User: The target is a bacterial CBS domain-containing protein.

Target sequence: MQIFNWITPNPTCVNPQDTLEKARELMTAGGFRRLPVVEGDKRLVGMISERDVRQHLGYLPQTRVNAAMASSPISIPQGETAEFAAKLMLQHKIGGLPVINEGRVVGIVTTTDLLKALLNVVQAAGDILKQ

Starting antibody Fv, numbered sequentially along each chain: VH: EVQLQESGPSLVKPSQTLSLTCSVTGDSVTNEYWSWIRKFPGNKLEYMGYIDTKGKAKYHPSLKSRISITRDTSKNQYYLQLNSVTTEDTATYYCARSGRGYWGQGTSVTVSS VL: DIVLTQSPATLSVTPGDSVSLSCRASQSVFDDLHWYQQKSHESPRLLIKYATTLESGIPSRFSGSGSGTDFTLSINSVETEDFGMYFCQQNILFPTTFGGGTKLEIK

Computed backbone of the complex, before any changes:
């Protein structure tokens, strides 16, 4: 099962030079727990989470995204499987992966998206999900 | 400002290897994804493949058995090799930075005996 | 591969006319659909990115609309410099693919 059918396309992104205040505003406004960090034409350079932002409360307007982000983010090519995505999320204990094509962010896939995909399979086949 | 320039032969015989060079100025070949695209007679465009920031290439499935994209970081160039060409490979060949308005001028290649 | 079907293949107009060019995708490309212009003996020029965003330096008479599978490039009051080929491109799923093109020509 390819992840392409379960991605959130055109995810909200931030730039490394944006403030953590902007990142938190975007997370709050959209209900996102993490945002890809991009430069140029959506080239992935990092990932920023609610947890990263929370570690800088009190300093959000003065702190840039690149100071708090994961600068070597785990990502997944758009042609990969939901199983491979789930394995990466479990292995690295992360709830979302930026999905890339030619280094450009095309989407994001989350544990919730994978649970929805699995629920479809289980409902069709009557099988019980194992993580 | 990024500029790309293709160079190579304009005539290649069937069964030979087509070799093209893209010279890049204004950016490093290690900083972005770089592609080869060709336009056939009749204005059909085909994306041939790309080379990533780590020097690894990915190819259109129809070309995978006979295409190679490589680079030379010291010369700031990247290359196309297309083996076993036929007259159906006659096209204008473009180098491009990942489809973002940075295309070379194009070079016309005819495959003919 | 995602197939992009452009229509019409040729569009003959008089300068000053307003026109619309269609691009249909064989499956959803969301908004990852881009429009190029190519004149004779020139490289393709990016006009519209992500379905609706006008590229810097492109005249405002160009606009894009659509999402998913159905997309339109509109030219309000065609000028003589606008004649040429127009291509759509998707880049959501490798390999990147292009439409067959629409030729805009003078009537």

Model: Every structure and change in binding described here is predicted, not measured.

User: Should I prioritize H:G99→H + L:F30→S, on the heavy and light chains respectively?

Model: Yes, predicted binding rises. In CDR-H3, H:G99 has no stable contact, whereas histidine rests against target D41 and R104. In CDR-L1, serine keeps the phenylalanine's contact with target P9 but gives up F4. The added histidine packing may outweigh that loss, though the two effects cannot be separated. This mutant becomes the baseline.

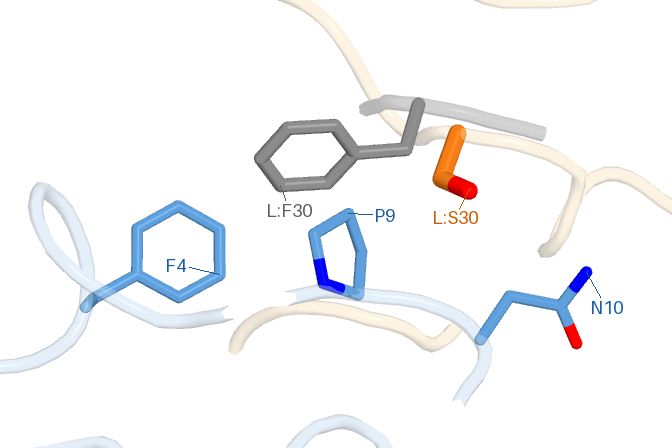
L:F30→S, with the old side chain gray, the new one orange, and target F4, P9 and N10 blue. Only one of the repeated predictions is pictured each time, with dashes for its possible hydrogen bonds; the text counts only contacts that most of the models share.

User: Does L:N91→R undermine what the baseline does well?

Model: No, it is predicted to build on it. This CDR-L3 asparagine hydrogen-bonds to target N101 and R104. Arginine keeps a backbone bond to N101 and adds a salt bridge to target D41. That bridge plausibly offsets having a like charge beside R104, which loses its bonds to L:D32 and L:Y50. H:N31 and H:H99 also gain hydrogen bonds to target R43 and E102, respectively. The mutation carries forward.

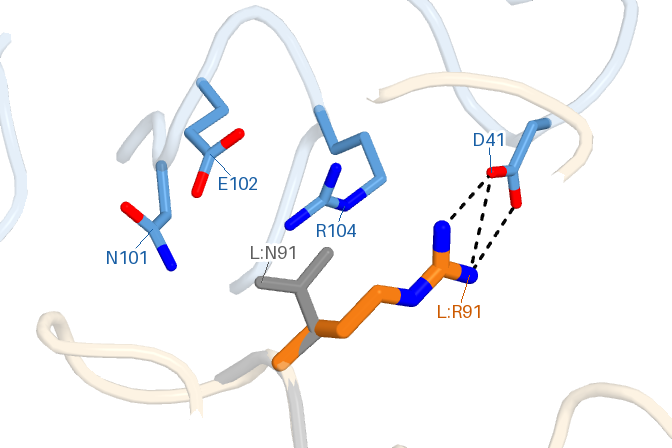
L:N91→R with target D41, N101, E102 and R104.

User: Would ordering L:Y50→G + L:R91→E give me a better binder?

Model: No, expect a far worse one. No reliable pose emerges, so any explanation rests on the old contacts. Glycine removes the CDR-L2 tyrosine that hydrogen-bonds to target D41 and lies against K42, while glutamate could repel the same aspartate that arginine attracts.

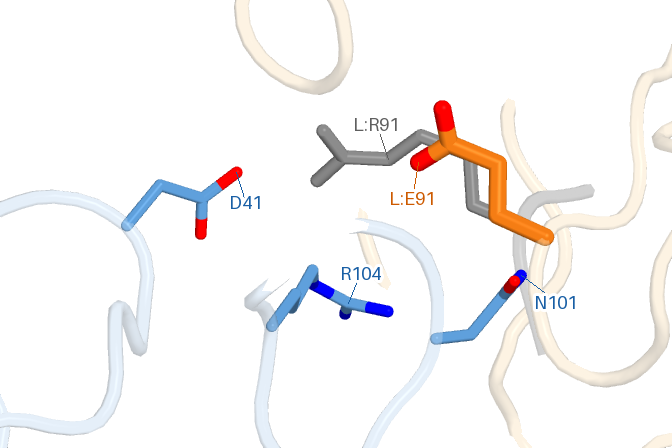
L:R91→E with target D41, N101 and R104.

User: Does H:H99→K + L:R91→Q raise, lower or preserve binding?

Model: It lowers predicted binding sharply, and the new contacts are uncertain. Neutral glutamine cannot form the salt bridge to target D41, and lysine may be a poor substitute for a ring lying against target R43 and R104. The baseline stays.

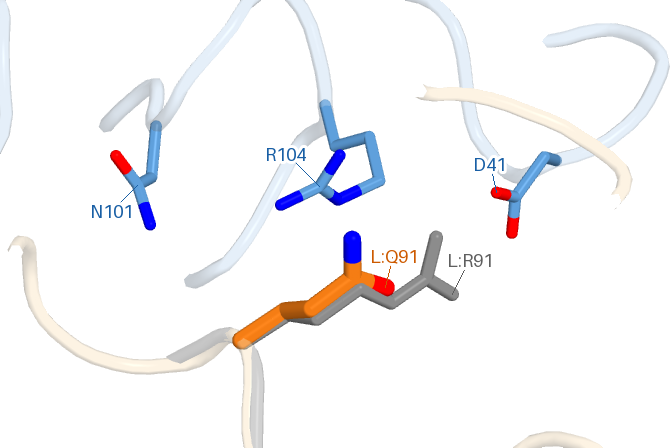
L:R91→Q overlaid on the baseline pose, with target D41, N101 and R104.

User: Should L:S30→K + L:R91→K be high on my list?

Model: No, computed binding falls steeply. The baseline serine touches target P9, and the arginine pairs with target D41. The mutant cannot be placed with confidence, so either lysine could be responsible, even though L:91 stays positive.

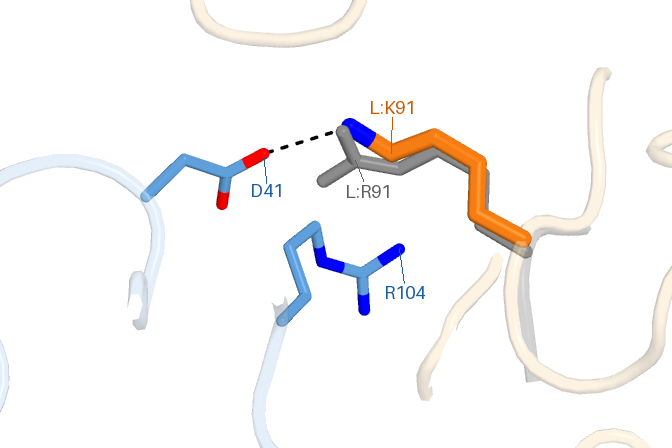
L:R91→K with target D41 and R104.

User: Does H:A57→G + H:R100→Q undercut the baseline?

Model: No, it improves predicted binding. Neither alanine nor glycine at H:57, in CDR-H2, holds a lasting contact. In CDR-H3, glutamine keeps the arginine's backbone hydrogen bond to target D41, while elsewhere L:T96 loses its bond to target E102. These contacts don't explain the gain, although shedding positive charge near the target's basic residues might help. Both mutations join the baseline.

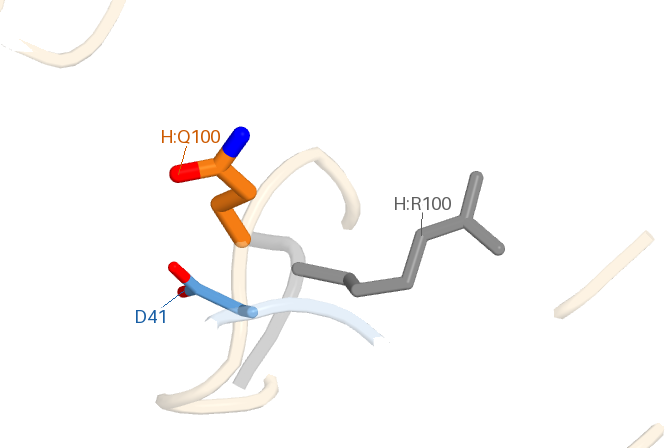
H:R100→Q with target D41.

User: Would H:H99→E + H:Q100→P get me a better binder than I have now?

Model: No, a much weaker one is predicted. Glutamate forms a salt bridge with target R43 but loses the histidine's packing against target R104 and its bond to the E102 backbone. Proline, which has no amide hydrogen, touches target D41 without the backbone hydrogen bond. H:N31 also lets go of R43. One new charge pair apparently cannot repay these losses.

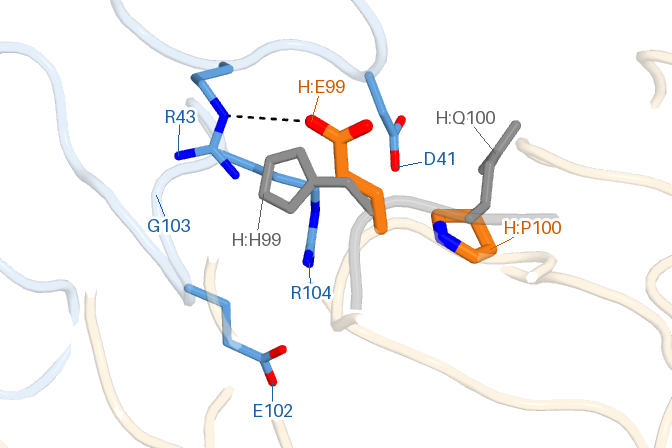
H:H99→E + H:Q100→P with target D41, R43, E102 and R104.

User: Which way does L:R91→K + L:L93→F move binding?

Model: Far down, in the prediction. Yet lysine reproduces the arginine's contacts with target D41, N101 and R104, and phenylalanine meets target F4 as leucine does. Elsewhere, H:Q100 loses its bond to D41 and L:S30 trades target P9 for N10, while other contacts appear. None of this clearly accounts for so large a drop.

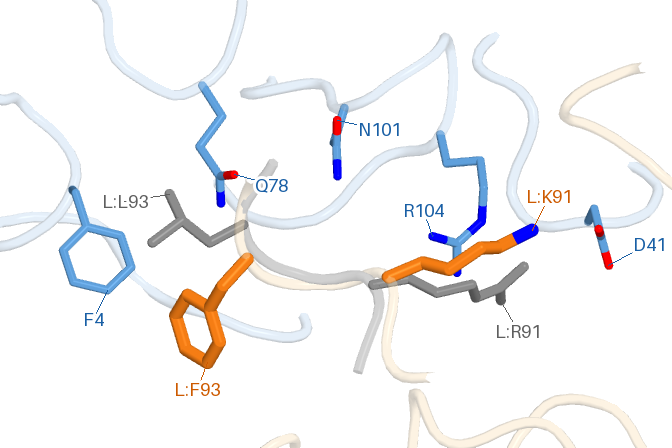
L:R91→K + L:L93→F with target F4, D41, N101 and R104.

User: Is L:R91→Q + L:F94→S worth prioritizing?

Model: No, modelled binding falls a long way. Glutamine keeps the backbone bonds to target N101 and R104 but loses the D41 salt bridge. Serine, also in CDR-L3, drops a glancing contact with target E102. L:D32 and L:Y50 regain their bonds to R104, seemingly too little compensation.

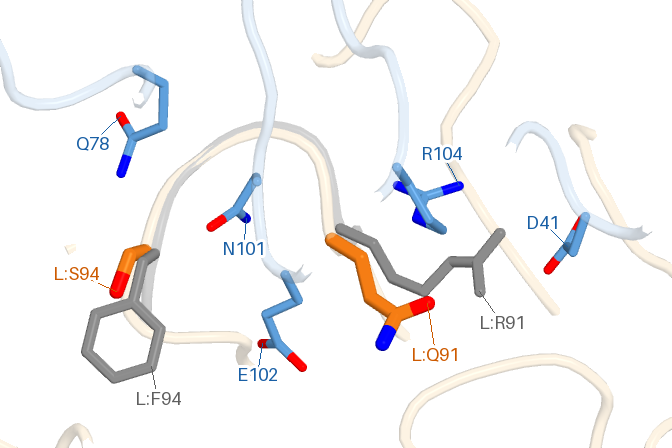
L:R91→Q + L:F94→S with target D41, Q78, N101, E102 and R104.

User: Does H:H99→K alone undermine the baseline?

Model: Yes, severely, according to the prediction. Histidine lies against target D41, R43 and R104 and hydrogen-bonds to the E102 backbone. Lysine retains only the D41 contact, and light-chain bonds gained elsewhere do not rescue it. A compact, mostly neutral ring probably suits the space beside two arginines better than a flexible charged chain.

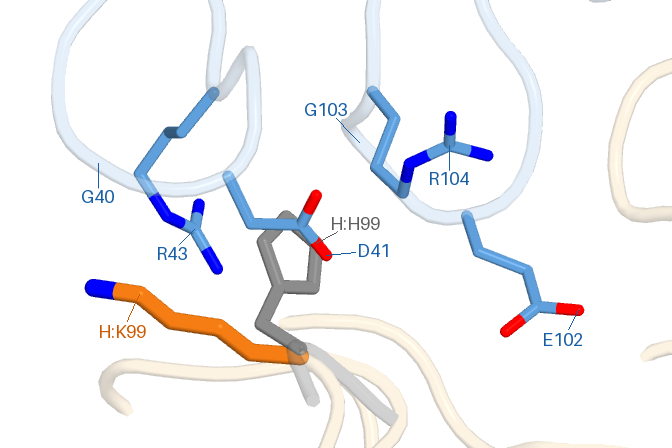
H:H99→K with target D41, R43, E102 and R104.

User: Would I get a better binder by ordering H:S98→N?

Model: No, it is expected to be far worse. Both residues hydrogen-bond to target E102 from CDR-H3, and asparagine adds packing there. However, H:H99 loses contact with target R43, and H:Q100 loses its bond to target D41. The larger side chain may nudge its loop neighbours out of place.

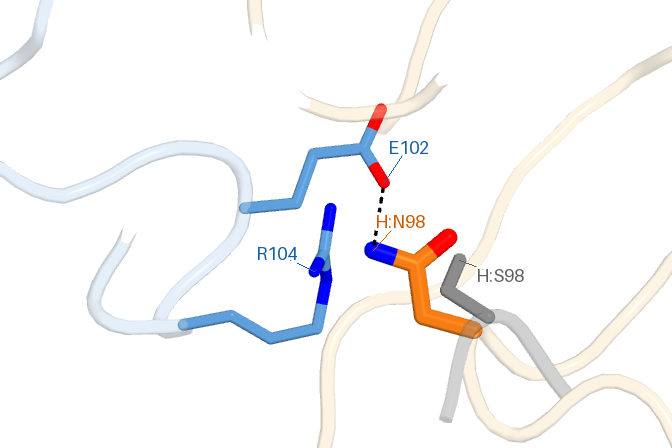
H:S98→N with target E102 and R104.

User: Tell me whether L:R91→T raises, lowers or preserves binding.

Model: It lowers computed binding. Threonine keeps only the backbone bond to target N101, losing the D41 salt bridge and the R104 contacts. H:H99 also exchanges its packing against target D41 and R43 for E102. This suggests that the long arginine both grips the target and helps position CDR-H3.

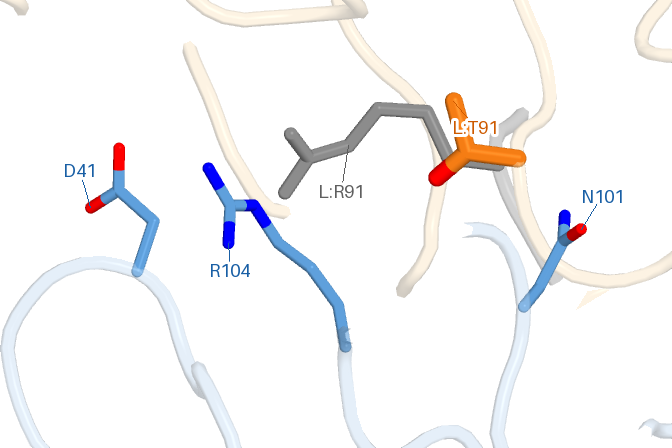
L:R91→T with target D41, N101 and R104.

User: Should I give L:D32→V priority?

Model: No, predicted binding drops heavily, with no dependable pose. This CDR-L1 aspartate only grazes target V106, so direct contacts don't explain the result. Its negative charge might help L:R91 sit beside target R104, a role valine could not fill, but that is conjecture.

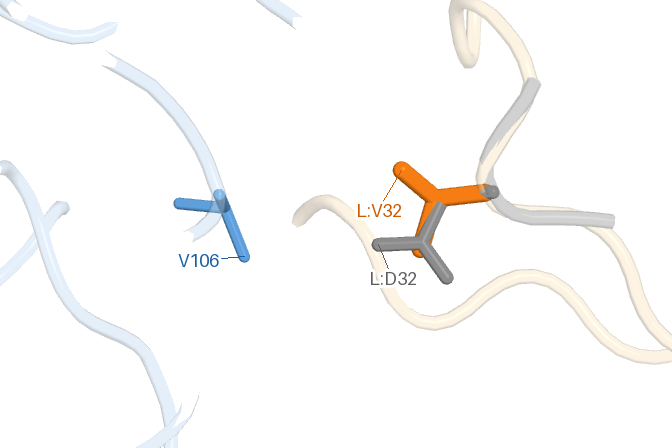
L:D32→V overlaid on the baseline pose, with target V106.

User: Does L:F94→S by itself weaken the baseline?

Model: Yes, it weakens modelled binding. Phenylalanine brushes target Q78, N101 and E102, and serine only the first two. So small a contact change explains little; the ring may instead support the shape of CDR-L3.

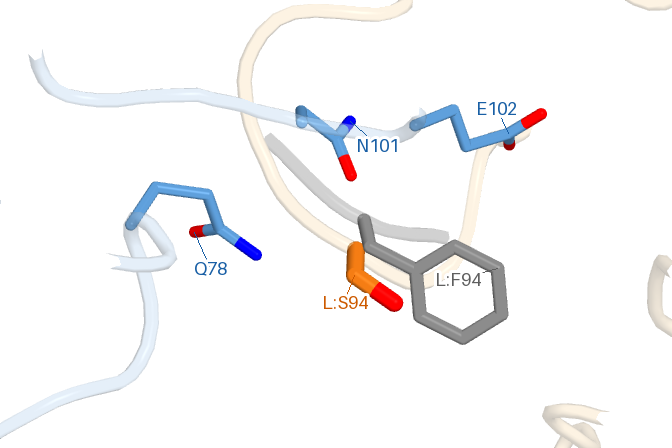
L:F94→S with target Q78, N101 and E102.

User: Would ordering L:R91→D + L:F94→I improve on what I have?

Model: No, it is predicted to bind far worse, and its placement is unresolved. Aspartate puts a short acid where arginine pairs with target D41, probably replacing attraction with repulsion. Isoleucine removes the ring at L:94, whose share of the loss is unknown.

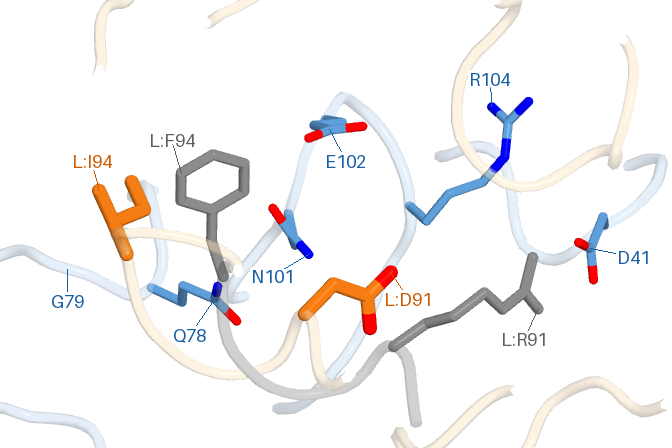
L:R91→D + L:F94→I with target D41, Q78, N101, E102 and R104.

User: Which design comes out best overall?

Model: The one carrying H:A57→G + H:G99→H + H:R100→Q + L:F30→S + L:N91→R. It is predicted to bind far better than the start, with moderate confidence in its interface.

Final sequence: VH: EVQLQESGPSLVKPSQTLSLTCSVTGDSVTNEYWSWIRKFPGNKLEYMGYIDTKGKGKYHPSLKSRISITRDTSKNQYYLQLNSVTTEDTATYYCARSHQGYWGQGTSVTVSS VL: DIVLTQSPATLSVTPGDSVSLSCRASQSVSDDLHWYQQKSHESPRLLIKYATTLESGIPSRFSGSGSGTDFTLSINSVETEDFGMYFCQQRILFPTTFGGGTKLEIK

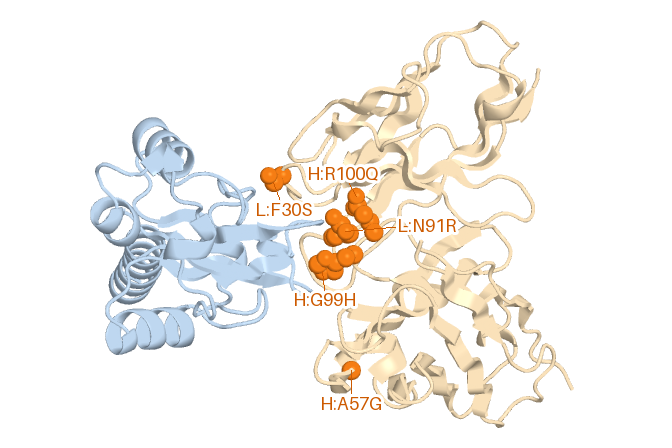
The whole final complex, with the target pale blue, the binder pale orange, and side chains that differ from the start as orange spheres.

User: What does this target want from a binder?

Model: The predictions favor a close fit to the target's patch of mixed charge: D41, R43, E102 and R104. They prefer arginine at L:91, reaching D41, and histidine at H:99, lying against both target arginines. Beside the histidine, they favor a small serine at H:98, bonded to E102, and accept neutral glutamine at H:100, with its backbone bond to D41.

Around this core, H:E32 pairs with target R43, the tyrosines H:Y33, H:Y47 and H:Y50 surround target E102, and L:Y50 hydrogen-bonds to target D41. Hydrophobic L:I92 and L:L93 cover target F4. None of these is mutated alone, so their importance is inferred from the modelled contacts.

The predictions argue against lysine at H:99, asparagine at H:98 and threonine at L:91. Acids, glutamine or lysine at L:91, glutamate at H:99 and proline at H:100 also fare poorly, though only paired mutations show this. They also favor keeping L:D32 and L:F94, since a residue that hardly meets the target is not necessarily free to change.